The target is a T9SS type A sorting domain-containing protein from Chitinophagaceae.

Target sequence: MINEVLVNPDPFTNAFTLEINCNQNLHAIVRLINAEDRIVKLFSWYLLKGANITSIEDISSTVGGKCRLDVINQDGTLLHTIDVTQSN

Starting nanobody (VHH), numbered sequentially along the chain: QVQLQESGGGLVQAGGSLRLSCVASGRTPNVDFMVWFRQAPGKERKFVAAIYGDYKVYAESVKGRFTISRDNAKNTVHLQMNSLKPEDTAVYYCHSDDYKTGEEYWGKGTQVTVSS

Backbone model:
Amino acid sequence: MINEVLVNPDPFTNAFTLEINCNQNLHAIVRLINAEDRIVKLFSWYLLKGANITSIEDISSTVGGKCRLDVINQDGTLLHTIDVTQSN
Amino acid sequence: QVQLQESGGGLVQAGGSLRLSCVASGRTPNVDFMVWFRQAPGKERKFVAAIYGDYKVYAESVKGRFTISRDNAKNTVHLQMNSLKPEDTAVYYCHSDDYKTGEEYWGKGTQVTVSS
Repeated sequence: MINEVLVNPDPFTNAFTLEINCNQNLHAIVRLINAEDRIVKLFSWYLLKGANITSIEDISSTVGGKCRLDVINQDGTLLHTIDVTQSN
Repeated sequence: QVQLQESGGGLVQAGGSLRLSCVASGRTPNVDFMVWFRQAPGKERKFVAAIYGDYKVYAESVKGRFTISRDNAKNTVHLQMNSLKPEDTAVYYCHSDDYKTGEEYWGKGTQVTVSS
């Protein structure tokens, strides 16, 4: 379902561009979990076959570090997870 | 162990309203992320709405009709369903996952039937 998930820049400071490449249309829930294990972005996205690009902005953190981005299918299945790094 | 229990389902005519509740009980240290799913007969389970703190996310098919909310004092999440349509007929499940440990929690579901 998901061919790849790309984040630029990585490390990021307070924003990044998210690209999700998929081989079919699907409804997704996207969550970004910061280094303190808190969800700091949560949204739905109807992904089209091919490349899908959006900006994730205003990502606040009191501590930089390893974050996790999860892509969840509309049936609740975790489709993809990647680590991304926030610089402080 | 976390246990989730839904309530508030029933039979309602099109255009009507129902309010679902999901109560979390047991050891509940990380049930802050709560999601409603629904599954119609013969169909795949589909996302309806999610809540985490102030974040609320809705499937496009329910935006403007359904509202998710949370009562943290009672460990309860609600789904207010207005302007119901026959296509909303499904078993509604509440769900949470502890994304730190990977543990998942599902309720047993509550039936919603919307007659035309």

All structures and binding effects described here are computed, not measured.

## Candidate 1: Y55→F

The edit is Y55→F, in the binder's CDR2. Of the starting design and this candidate, the better predicted binder is the candidate. Y55 lies against target V40, K41 and L42 and hydrogen-bonds to the V40 backbone. Phenylalanine lacks the hydroxyl and loses that bond, but touches the same residues. This suggests that nonpolar contact matters more here than the hydrogen bond. The candidate becomes the working design.

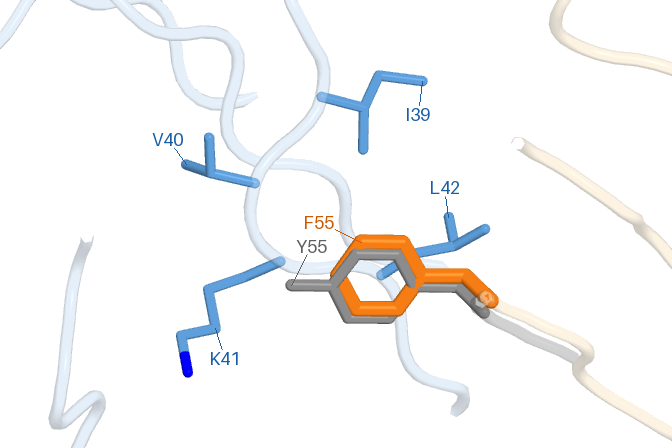
Y55→F beside target I39, V40, K41 and L42, with the old side chain in gray, the new one in orange and target residues in blue. Here and below, any dashes link polar atoms that lie close in one sampled model; the text goes by what most predictions agree on, which may be fewer bonds.

## Candidate 2: F33→V

With F33→V in CDR1, the candidate is expected to bind far more weakly than the working design. F33 rests on the hydrophobic target residues I39 and L42, whereas with valine no reliable bound arrangement emerges. A short, branched side chain probably cannot reach across this patch. F33 stays.

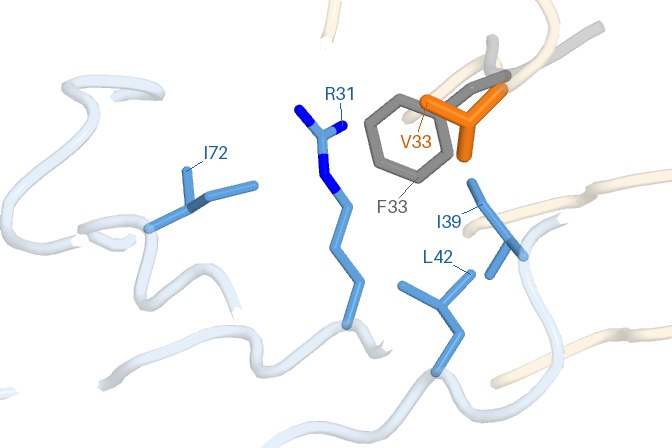
F33→V with target R31, I39, L42 and I72.

## Candidate 3: F55→L

When F55→L is introduced in CDR2, the modelled complex is tighter. Leucine keeps the contacts with target V40, K41 and L42 and adds I39. An aromatic ring is evidently not required, and a branched aliphatic side chain may fit this stretch more closely. L55 is carried into the working design.

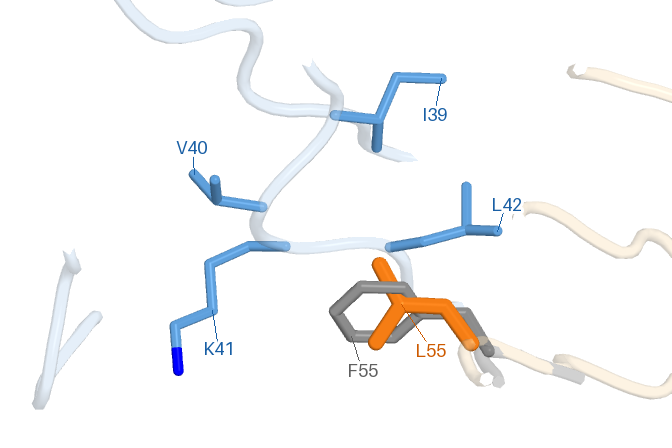
F55→L with target I39, V40, K41 and L42.

## Candidate 4: E103→L

For E103→L in CDR3, predicted binding is about the same as for the working design. Neither glutamate nor leucine makes lasting contact with the target, which probably explains why removing the charge matters so little. The edit is not kept.

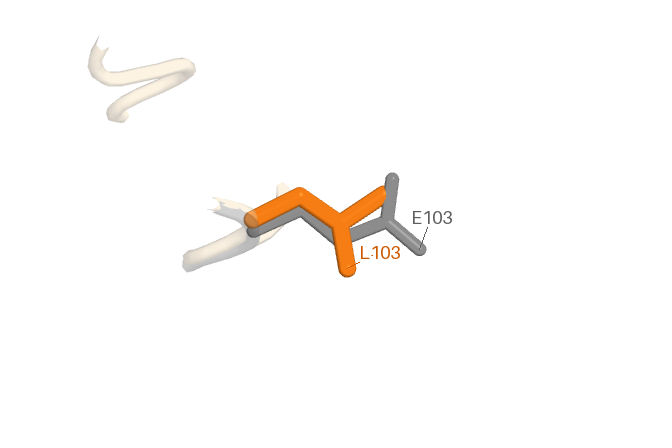
E103→L, with no target residue near enough to be drawn.

## Candidate 5: V57→H and K100→N

After V57→H in CDR2 and K100→N in CDR3, predicted binding is greatly reduced. Histidine retains valine's contacts with target L42, F43 and S44, and adds hydrogen bonds to S44, including its backbone. Binder K100 lies against target D37, while the shorter, neutral asparagine only grazes D37 and R68. Meanwhile, binder L55 loses touch with target K41 and L42.

The new hydrogen bonds may come at the price of disturbed packing nearby, or the lost positive charge may matter. The two edits cannot be judged separately, and neither is kept.

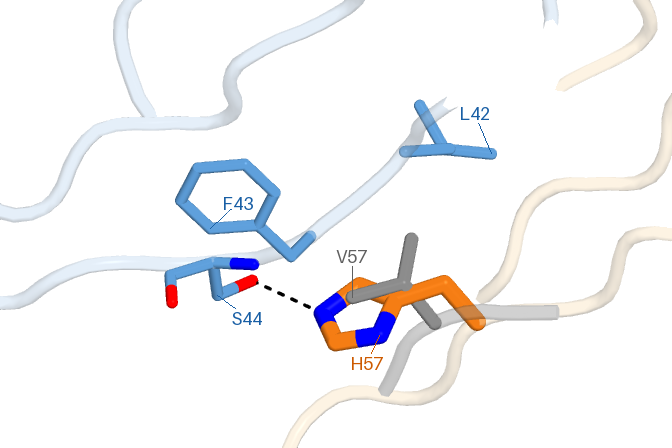
V57→H with target L42, F43 and S44.

## Candidate 6: D97→Y

Given D97→Y in CDR3, computed binding drops sharply. D97 forms a salt bridge with target R31. Tyrosine still touches that arginine but offers no countercharge, and binder Y99 loses its own contact with R31. The likely lesson is that bulk cannot substitute for the charge pair. D97 stays.

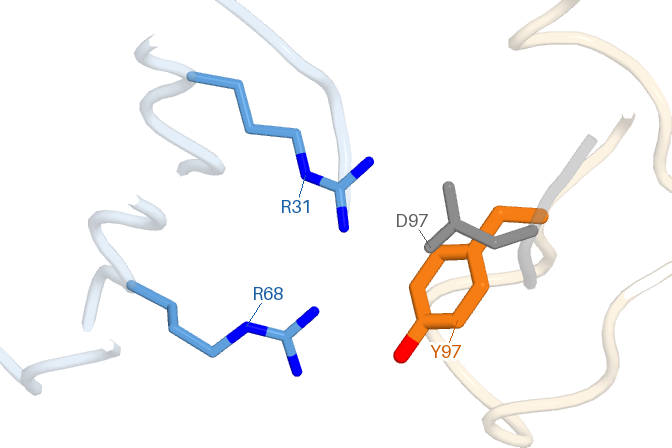
D97→Y with target R31 and R68.

## Candidate 7: Y52→R and L55→P

This candidate combines Y52→R and L55→P in CDR2. Of the two designs, the working design is by far the better predicted binder. Y52 sits against target R38 and I39 and hydrogen-bonds to the I39 backbone, while L55 covers target I39 through L42. The edited binder has no dependable placement on the target.

Arginine could be repelled by target R38, and proline could distort the loop, but the loss cannot be assigned to either alone. Both edits are dropped.

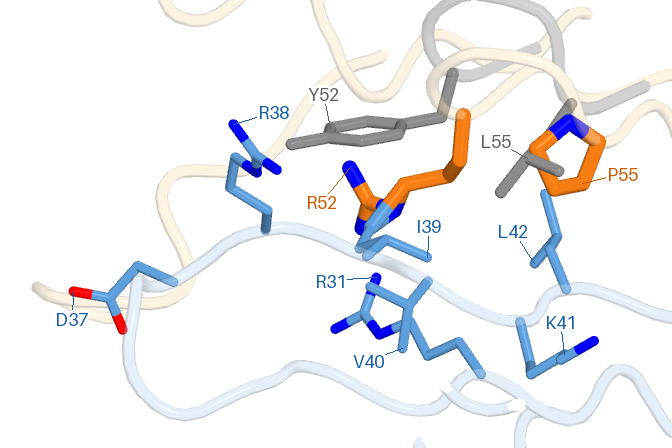
Y52→R and L55→P with target R31, D37, R38, I39, V40, K41 and L42.

## Candidate 8: Y52→F

The Y52→F candidate is expected to show much weaker binding than the working design. Phenylalanine preserves the CDR2 contacts with target R38 and I39, but the hydrogen bond to the I39 backbone disappears. Since the side chains differ only by a hydroxyl, that group appears valuable here. Compare binder position 55, where the same substitution helps: each hydroxyl has to be judged in its own surroundings. Y52 stays.

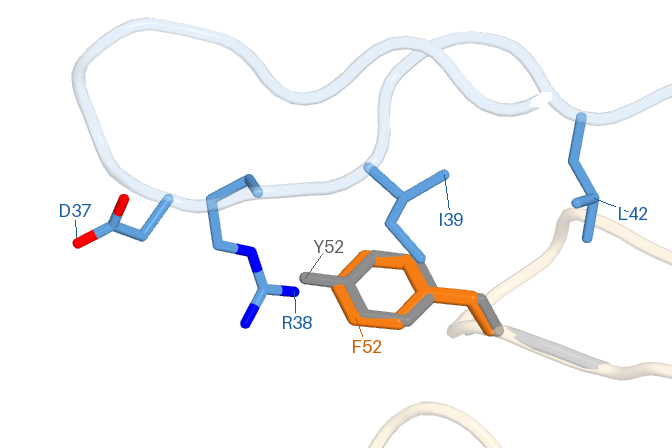
Y52→F with target D37, R38, I39 and L42.

## Candidate 9: L55→E

When L55→E is introduced in CDR2, the modelled complex is far weaker. Leucine spans target I39, V40, K41 and L42, but glutamate touches only L42 and forms no salt bridge with K41. Binder K100 gains a salt bridge with target D37, which does not make up the loss. A carboxylate is costly to strip of water and probably suits this largely nonpolar stretch poorly. L55 stays.

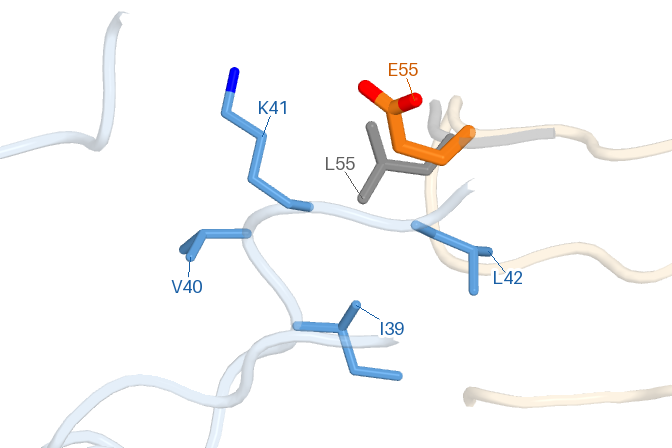
L55→E with target I39, V40, K41 and L42.

## Candidate 10: Y52→L

For Y52→L in CDR2, predicted binding deteriorates severely. Tyrosine supplies a ring against target R38 and I39 and a hydrogen bond to the I39 backbone. Leucine has neither ring nor hydroxyl, and where the binder would sit becomes uncertain. Together with the phenylalanine result, this suggests that hydrophobicity alone is insufficient here. The edit is not kept.

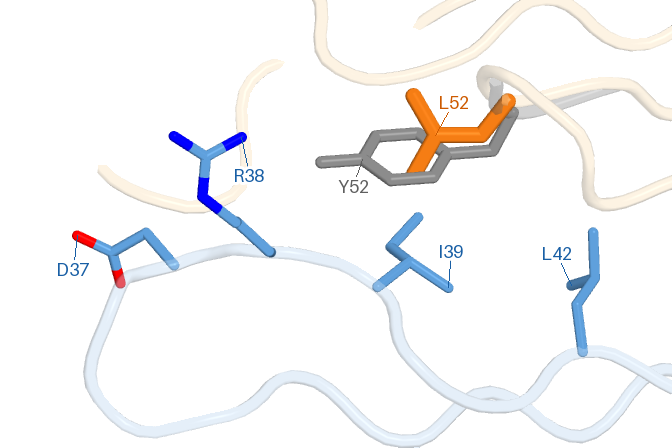
Y52→L with target D37, R38, I39 and L42.

## Candidate 11: Y99→N

After Y99→N in CDR3, predicted binding appears essentially unchanged. Y99 lies against target R31, I33, D37 and I39. Asparagine keeps only the I39 packing, yet both hydrogen bonds survive: one to the target D37 backbone, and one from the binder's own backbone to target R68. These bonds may matter more than the ring's broad coverage. The working design retains Y99.

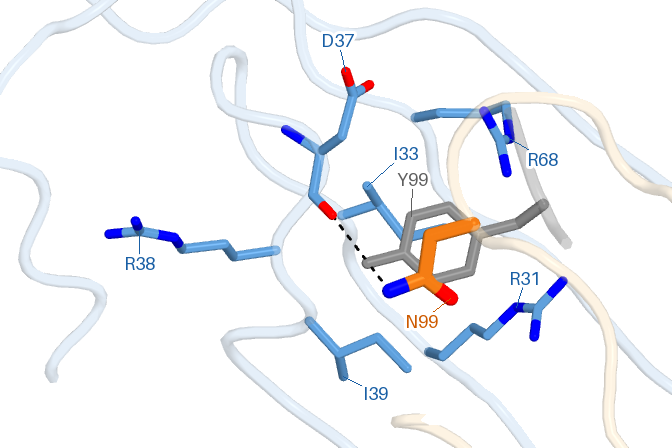
Y99→N with target R31, I33, D37, R38, I39 and R68.

## Candidate 12: V31→A and L55→Y

Given V31→A in CDR1 and L55→Y in CDR2, computed binding drops. Binder position 31 has no persistent target contact as either residue. Tyrosine at 55 regains the hydrogen bond to the target V40 backbone and still touches V40, K41 and L42, but loses I39. The decline agrees with the earlier preference for leucine over tyrosine, although V31→A may contribute. Neither edit is kept.

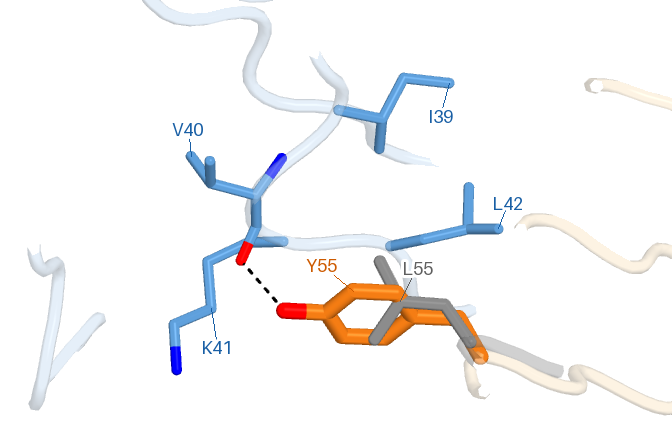
L55→Y with target I39, V40, K41 and L42.

## Candidate 13: F33→M

Of the working design and the candidate with F33→M in CDR1, neither is clearly the better predicted binder. Methionine keeps the contacts with target I39 and L42 and also reaches R31. Unlike valine, it seems long enough to stand in for the ring.

Binder Y52 loses its hydrogen bond to the target I39 backbone. The new contact may offset this, or that bond may be only part of tyrosine's value. The working design is unchanged.

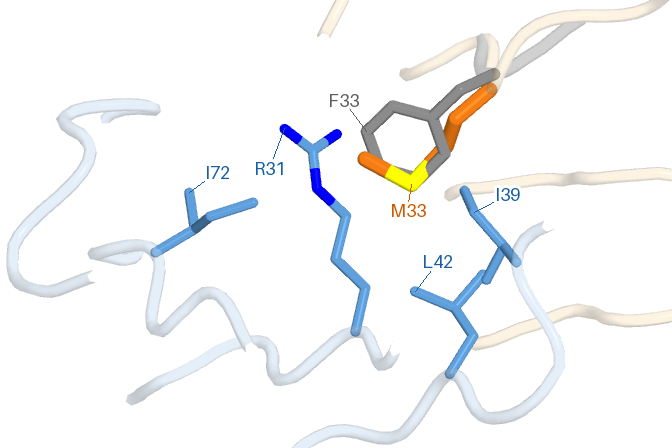
F33→M with target R31, I39, L42 and I72.

## Candidate 14: F33→M and M34→N

With F33→M and M34→N together in CDR1, the candidate is expected to bind more strongly than the working design. M33 again adds target R31 to the I39 and L42 contacts, and this time binder Y52 keeps its hydrogen bond. Binder position 34 makes no sustained target contact before or after.

Because F33→M alone is neutral, M34→N appears to make the difference, at least alongside M33. Direct contacts do not explain its effect, though it might adjust how the loop sits. Both edits enter the working design.

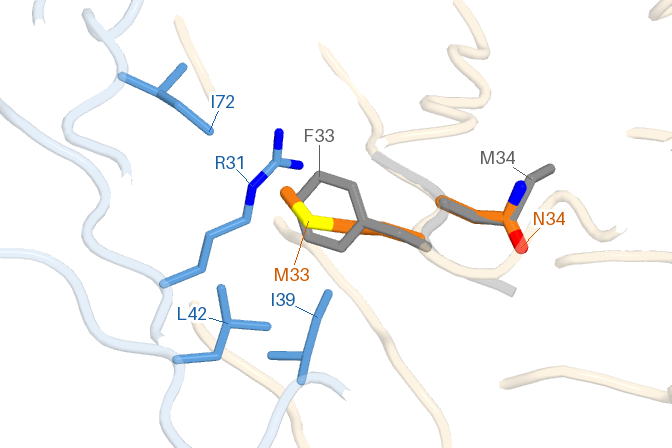
F33→M and M34→N with target R31, I39, L42 and I72.

## Candidate 15: K100→R

When K100→R is introduced in CDR3, the modelled complex is about as tight as before. Both side chains are long and positively charged, and both lie against target D37, so they seem interchangeable here. K100 stays.

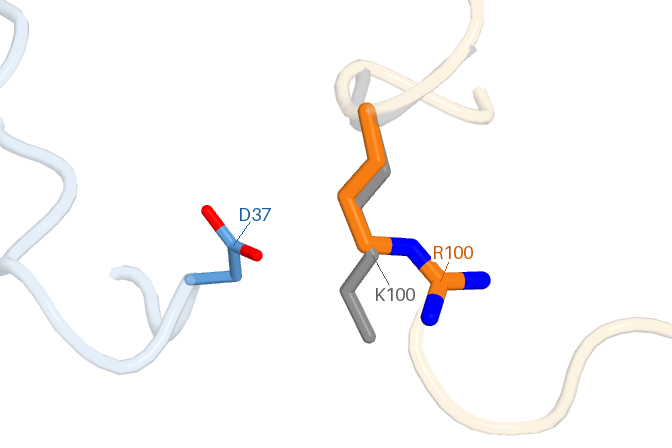
K100→R with target D37.

## Candidate 16: L55→E

For L55→E in CDR2, now alongside M33 and N34, predicted binding deteriorates heavily. Leucine's coverage of target I39 through L42 gives way to a complex with no trustworthy arrangement. The result in both backgrounds supports the inference that this site disfavors a negative charge. L55 stays.

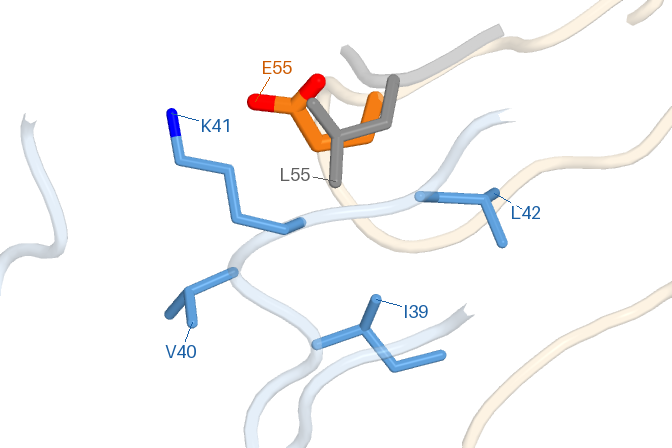
L55→E with target I39, V40, K41 and L42.

## What the target wants

The best design overall is candidate 14, carrying F33→M, M34→N and Y55→L. It is predicted to bind far better than the starting design, and its interface is modelled with confidence.

Final sequence: QVQLQESGGGLVQAGGSLRLSCVASGRTPNVDMNVWFRQAPGKERKFVAAIYGDLKVYAESVKGRFTISRDNAKNTVHLQMNSLKPEDTAVYYCHSDDYKTGEEYWGKGTQVTVSS

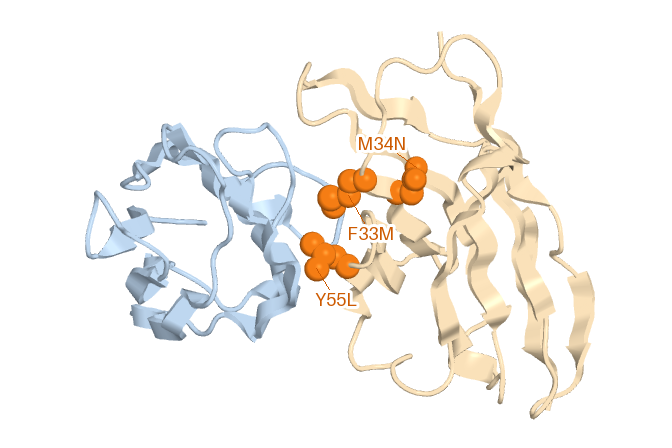
The whole final complex, with the target in pale blue, the binder in pale orange and the side chains that differ from the start as orange spheres.

The predictions favor nonpolar coverage of target I39 through L42. At binder position 55, leucine does best, followed by phenylalanine and then tyrosine. Position 33 needs a hydrophobic side chain with reach, either phenylalanine or methionine, with M33 plus N34 the preferred pairing. V57 extends the coverage over target L42, F43 and S44.

They also favor specific polar partners: tyrosine at binder 52 for the target I39 backbone, and aspartate at binder 97 for target R31. Binder 99 accepts tyrosine or asparagine, both hydrogen-bonding to target D37 and R68, and binder 100 accepts lysine or arginine beside D37. The binder's framework residues F37, R45, K46 and F47 meet target I29 and the Q74 to G76 loop, but their importance is untested.

The computed results argue against valine at binder 33, phenylalanine or leucine at 52, glutamate at 55 and tyrosine at 97, as well as the pairs H57 with N100 and R52 with P55. Extra hydrogen bonds do not reliably improve predicted binding when they come with lost hydrophobic packing.